Designing a minibinder against PurS

A glutamine projects from a target helix at this binding site, offering its polar amide among neighbours that include proline, alanine and isoleucine. The target is PurS, a subunit of phosphoribosylformylglycinamidine synthase from Lactobacillaceae, and the binder has 69 residues and three helices. All structures and outcomes here are computed predictions, with nothing measured in an assay.

Target sequence: MYLAKIHITHKASILDPQGEAIKNALHRLDYQDVSNITAGKYFETTLTSDSKEQAEATTRSICESLLANQNMETFLFTVEKVED

Starting binder: SMSEEAKKFHLEQAAESIKSVLFLFKSREEARKFHTKLIDEQIEKNKGKDEELYNYYKGVKEKLKEIFQ

Modelled complex:
């Protein structure tokens, strides 16, 4: 069994309205040096793949097909074998 | 290109992201103005340049109408 740990992050060049709202709130709290902040997503999934390579391919496919909006986000993941 | 299910998923996530920060604004009207301005700028920026982003932001604008009706 394999555990995929998936990090979805916002592209630096694309506006993040949630990040902008949070930045404004941070400025009101006197954190004036915050020039940018973005919100990301984190997922963990377990896979019954036959190999690490298959688990990595499936994880990439899941990110590309659903979890990441590749117009606005990038993804990184790690896959590790876990006991079954 | 993105499937219809994936498009819906990302539009619902955008709606949830907007809702998550509503309390940071002094009023719902200020939140509405803030988000509408940013989304309208993205619609104009991508019009005729990036059709997928243009359509995505048009969808987000429809979510804004639902949130702030």
């Amino acid at each position: 069994m394999y555990l995929a740990k998936i990090h979805i992050t916002h592209k630096a060049s694309i506006l993040d309205p949630q990040g902008e709202a949070i930045k404004n709130a941070l400025h009101r709290l006197d954190y004036q040096d915050v020039s940018n902040i973005t919100a990301g997503k984190y997922f963990e999934t377990t896979l019954t793949s036959d190999s690490k390579e298959q688990a990595e391919a499936t994880t990439r496919s899941i990110c590309e097909s659903l979890l990441a909006n590749q117009n606005m986000e990038t993804f990184l993941f790690t896959v590790e074998k876990v006991e079954d | 290109s993105m499937s219809e299910e994936a498009k819906k998923f990302h539009l619902e996530q955008a709606a949830e992201s907007i809702k998550s920060v509503l309390f940071l604004f002094k009023s719902r009207e200020e939140a509405r103005k803030f988000h509408t301005k940013l989304i309208d700028e993205q619609i104009e920026k991508n019009k005729g340049k990036d059709e997928e982003l243009y359509n995505y932001y048009k969808g987000v604008k429809e979510k804004l109408k639902e949130i702030f009706q």

Each variant is made from, and compared with, the reference, meaning the best design so far. Edits are always in the binder, and target residues are marked as such.

1. M2H/S17H changes Met2, a loop residue that grazes target Asn69 and Asn71, and Ser17, which rests on target Gln18 from helix 1. Relative to the reference, the pair is likely very detrimental to binding and is dropped. His2 finds no steady contact, while His17 still meets target Gln18. The ring may be too bulky at position 17, though neither edit is tested alone.

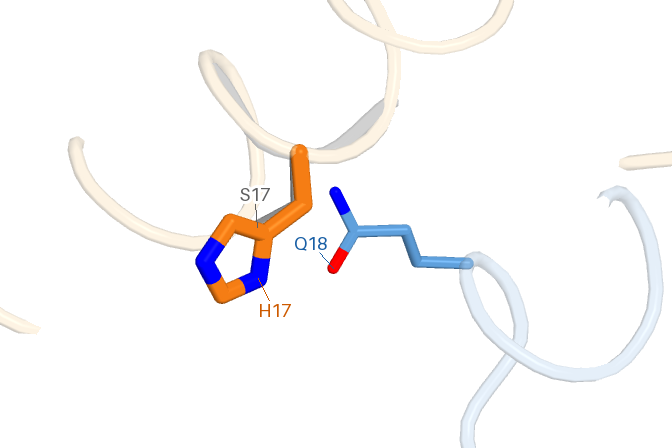
S17H beside target Gln18, with the old side chain gray, the new one orange and target residues blue. Here and below, any dashes link polar atoms that lie close in one sampled model; the discussion ignores those that don't recur across predictions.

2. H10Y/S17F edits helix 1, where His10 hydrogen-bonds to the backbone of target Leu66 and lies against target Ala68 and Asn69, and Ser17 touches target Gln18. The outcome is a binder likely far looser than the reference, which stays. Tyr10 adds a backbone bond to target Ala68 and Phe17 reaches target Lys41, but Ala6 leaves target Leu66 and Ser20 loses its hydrogen bond to target Gln18. The larger rings may displace the helix.

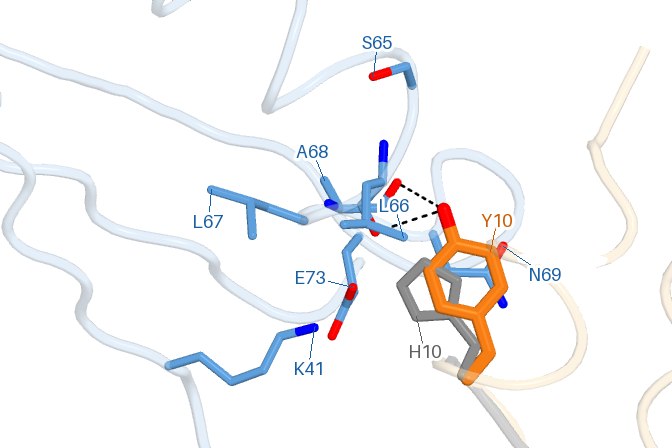
H10Y among target Lys41, Ser65 through Asn69, and Glu73.

3. S17A/N46Y replaces Ser17, against target Gln18, and Asn46, a helix 2 residue with no steady partner. Predicted binding improves, and this becomes the reference. Ala17 keeps the contact, while Tyr46 only brushes target Ser13 and Ile14. A small, helix-favoring residue plausibly suits position 17, consistent with the histidine and phenylalanine variants, but either edit could be responsible.

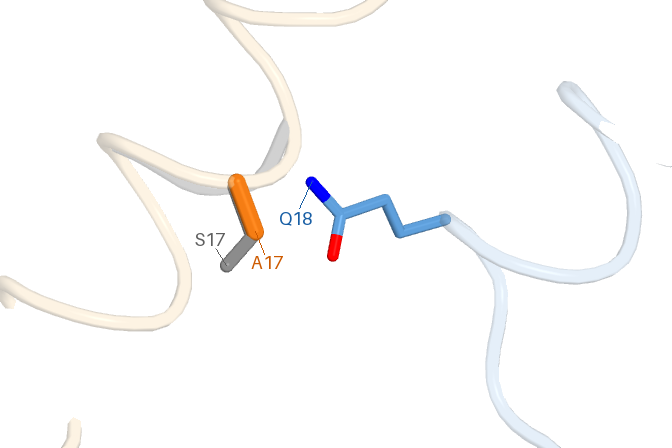
S17A next to target Gln18.

4. F34L/L53F changes Phe34 in helix 2, which covers target Glu20 and Ala21, and Leu53 in helix 3, which meets target Asn71 and Met72. The edits are predicted to weaken the association greatly and are discarded. Phe53 keeps both partners and adds target Ile14, whereas Leu34 merely skims target Asn24. Losing the broad ring at position 34 is a plausible cause, although crowding at position 53 cannot be excluded.

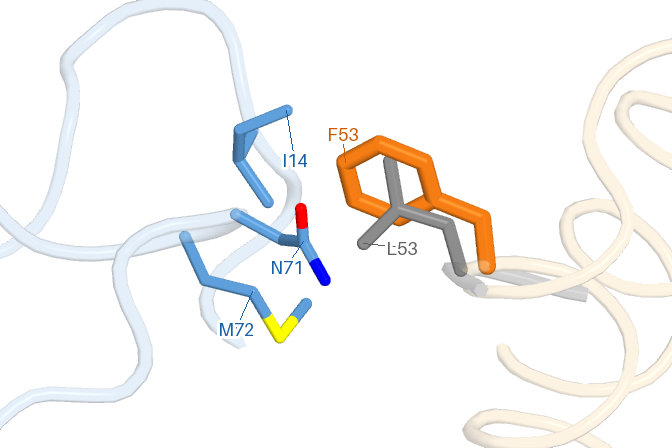
L53F with target Ile14, Asn71 and Met72.

5. Q13I/Y56H alters Gln13 in helix 1, scarcely touching target Lys41, and Tyr56 in helix 3, lying on target Met72. The pair is likely beneficial for binding and enters the reference. Ile13 packs against target Lys41, and His56 stays on target Met72. Elsewhere, His10 gains a bond to the backbone of target Asn69, Glu52 settles against target Asn71, and Leu53 reaches target Ile14. Both helices may sit better, but the credit cannot be divided between the edits.

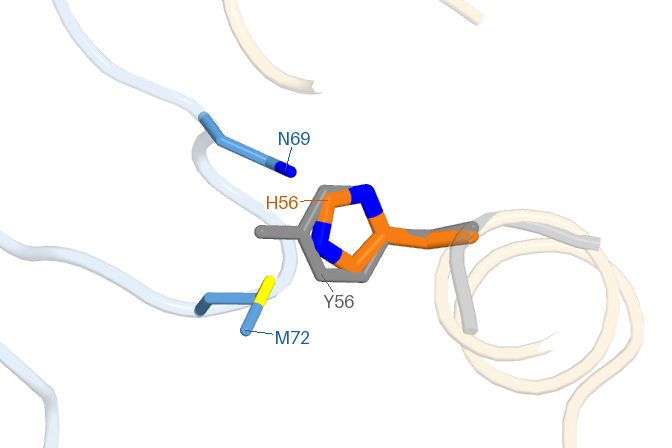
Y56H near target Asn69 and Met72.

6. F9S/E52L replaces Phe9 in helix 1, on target Leu66, and Glu52 in helix 3, on target Asn71. The resulting binder is likely much looser than the reference and is set aside. Leu52 retains its contact, but Ser9 has none. Ala6, His10 and Ile13 also each lose an interaction, suggesting that the nonpolar pairing of phenyl ring and leucine helps seat helix 1.

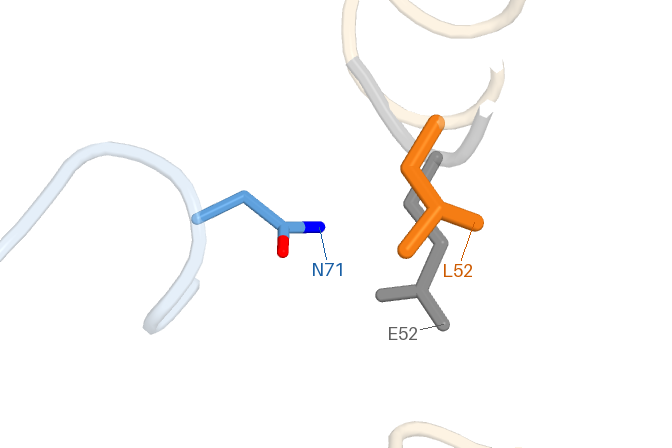
E52L beside target Asn71.

7. F25M/L38A changes loop residue Phe25, on target Ala21, and Leu38 in helix 2, against target Leu15, Pro17 and Glu20. Computed binding deteriorates sharply, so the reference stands. Met25 makes no lasting contact, and Ala38 hardly reaches target Leu15. Both edits remove nonpolar packing, and either could account for the loss.

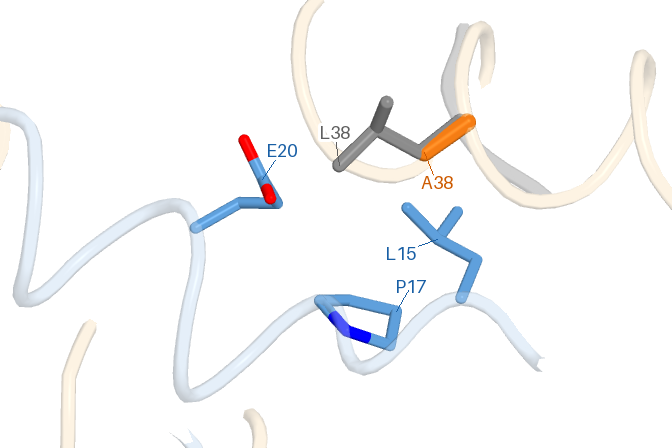
L38A facing target Leu15, Pro17 and Glu20.

8. M2Q edits Met2, which in this reference lies against target Asn69. The edit leaves the modelled association essentially unaltered and is not kept. Gln2 hydrogen-bonds to the backbones of target Glu64 and Ala68, His10 trades its bond to target Asn69 for one to target Ala68, and Ile13 leaves target Lys41. New bonds near a chain end may do little more than replace bonds to water.

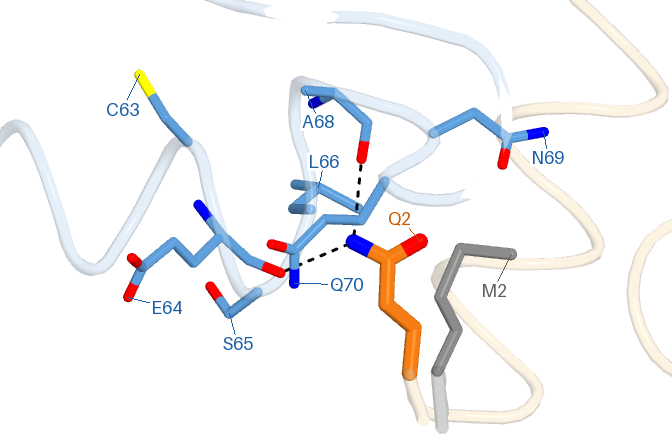
M2Q along target Cys63 through Gln70.

9. M2Y/L38H replaces Met2, on target Asn69, and Leu38, on target Leu15, Pro17 and Glu20. The combination is likely detrimental to binding and is dropped. Tyr2 touches target Ser65 and bonds to the backbones of target Ala68 and Gln70. His38, however, loses target Glu20, and nearby Gln42 loses target Leu15. A polar ring probably fits this largely nonpolar patch less well than leucine does.

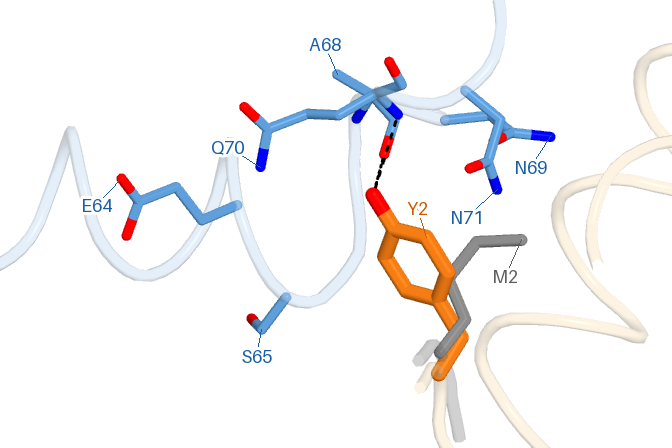
M2Y with target Glu64, Ser65 and Ala68 through Asn71.

10. E44A removes a charge from helix 2, where Glu44 has no steady target contact. The binder is likely on par with the reference, which is retained. Ala44 makes no contact either, which probably explains the indifference. Ile13 again leaves target Lys41, so that contact appears dispensable.

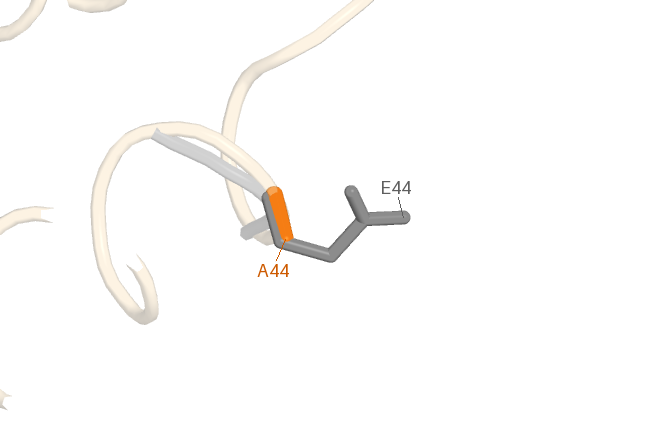
E44A, with no target residue near enough to draw.

11. H10R replaces His10, which bonds to the backbones of target Leu66 and Asn69 and rests against target Ala68 and Asn69. Relative to the reference, predicted binding deteriorates greatly, and histidine stays. Arg10 bonds instead to the backbones of target Ser65 and Ala68 and packs only against target Asn69, while Met2, Ile13 and Glu52 lose contacts. This single edit shows that position 10 matters to the prediction. A compact ring probably fits the target loop in a way that a long, charged chain cannot.

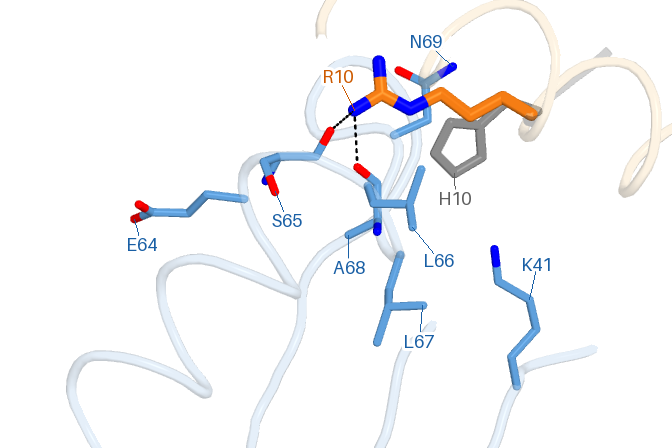
H10R among target Lys41 and Glu64 through Asn69.

12. A6F/H10Q changes Ala6 in helix 1, on target Leu66, together with His10, against the same target loop. The edits are expected to weaken the association severely and are discarded. Phe6 spreads across target Ser65, Leu66 and Asn69. Gln10 keeps the bond to target Leu66 but loses the one to target Asn69 and the packing on target Ala68. Glutamine seems an incomplete substitute for the ring, though bulk at position 6 may also contribute.

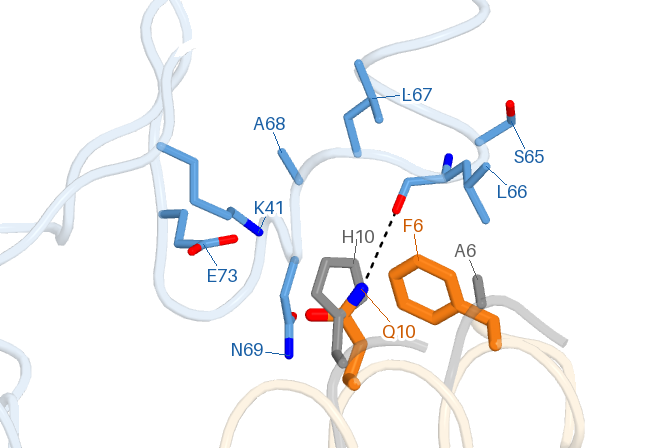
A6F/H10Q with target Lys41, Ser65 through Asn69, and Glu73.

13. I13Y/V21N edits helix 1 at Ile13, on target Lys41, and Val21, on target Ala21 and Ile22. Relative to the reference, this is likely harmful to binding and is not carried forward. Tyr13 keeps its partner, but Asn21 gives up valine's packing for a hydrogen bond to target Gln18. His35 also bonds to that glutamine, while Ser20 ceases to. The rearranged polar contacts probably fail to repay the lost nonpolar burial.

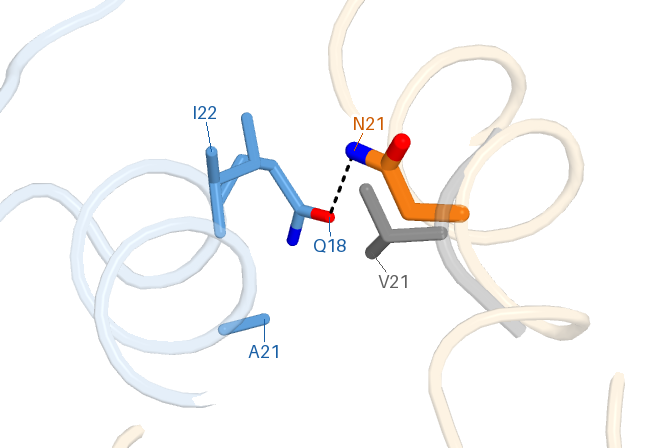
V21N beside target Gln18, Ala21 and Ile22.

14. H35F replaces His35 in helix 2, which only grazes target Pro17. The outcome is a binder likely tighter than the reference, and it takes the reference's place. Phe35 lies on target Pro17 and Ala21, Val21 gains target Gln18, and Tyr57 bonds to the backbone of target Leu15. Leu38 gives up target Pro17, and Ile13 leaves target Lys41. The gain belongs to this one edit, probably because a phenyl ring covers proline and alanine better than a polar imidazole does.

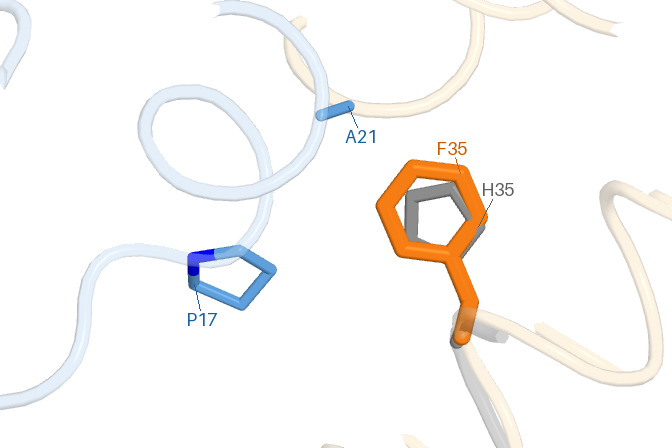
H35F with target Pro17 and Ala21.

15. Y57H/K58L changes helix 3, where Tyr57 touches target Met72 and bonds to the backbone of target Leu15, and Lys58 has no steady partner. Predicted binding remains about the same, so the reference holds. His57 loses the bond and barely reaches target Met72, and Leu58 makes no contact. The contacts do not explain why these losses cost so little.

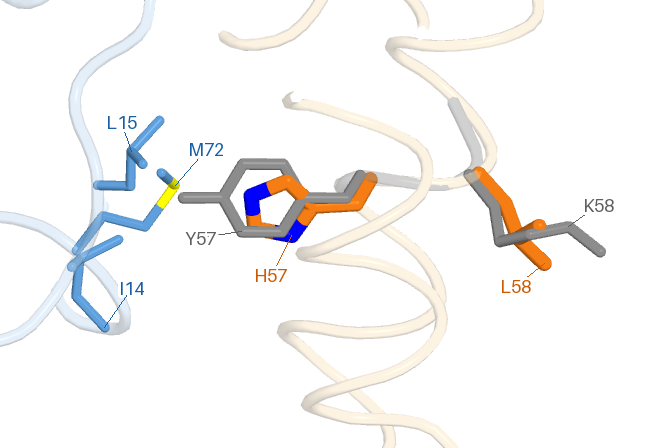
Y57H/K58L near target Ile14, Leu15 and Met72.

16. A6G/L38H replaces Ala6, on target Leu66, and Leu38, now on target Leu15 and Glu20. The pair greatly weakens the computed association and is dropped. Gly6 only skims target Ser65 and Leu66, and His38 keeps just target Leu15. New bonds from Ser3 to the backbone of target Ser65 do not compensate. Glycine may loosen helix 1, and histidine again seems a poor replacement for Leu38.

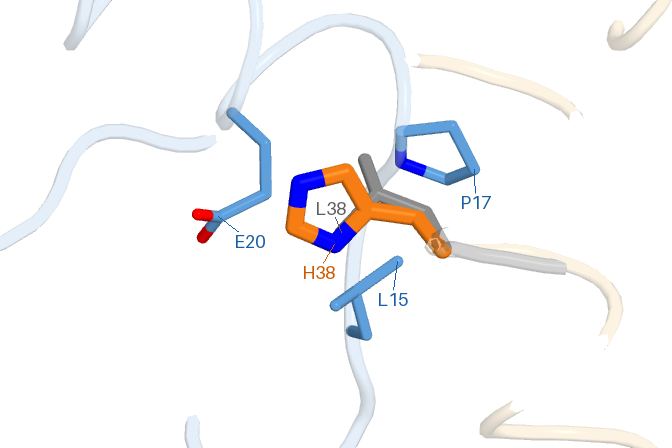
L38H facing target Leu15, Pro17 and Glu20.

The best design overall is variant 14, which carries Q13I/S17A/H35F/N46Y/Y56H. It is predicted to bind far better than the start, and its interface is modelled with confidence.

Final binder: SMSEEAKKFHLEIAAEAIKSVLFLFKSREEARKFFTKLIDEQIEKYKGKDEELYNHYKGVKEKLKEIFQ

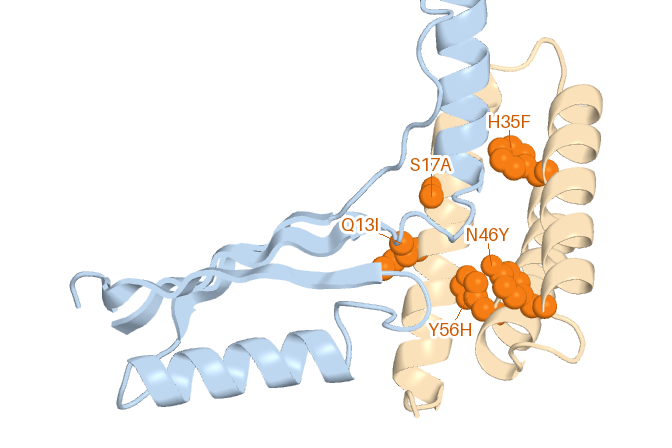
The final complex, with the target pale blue, the binder pale orange and side chains that differ from the start as orange spheres.

On helix 1, the predictions favor histidine at position 10 against the target loop from Leu66 to Asn69, with Ala6 and Phe9 on target Leu66. Around target Gln18 they favor a small residue at position 17, a hydrogen bond from Ser20, and nonpolar Val21 over target Ala21 and Ile22. The target surface from Leu15 to Ala21 suits hydrophobic side chains: phenylalanines at binder positions 25, 34 and 35, and leucine at 38. Helix 3 covers target Asn71 and Met72, with Leu53 touching both, and accepts histidine at 56. Among these preferences, only His10 and Phe35 rest on single edits. The others are inferred from paired edits or modelled contacts.

Binder positions 2, 44, 57 and 58 tolerate some change without predicted gain. The predictions discourage replacing His10, putting a large ring at position 17, and making the nonpolar contact residues smaller or more polar, even when the exchange brings new hydrogen bonds.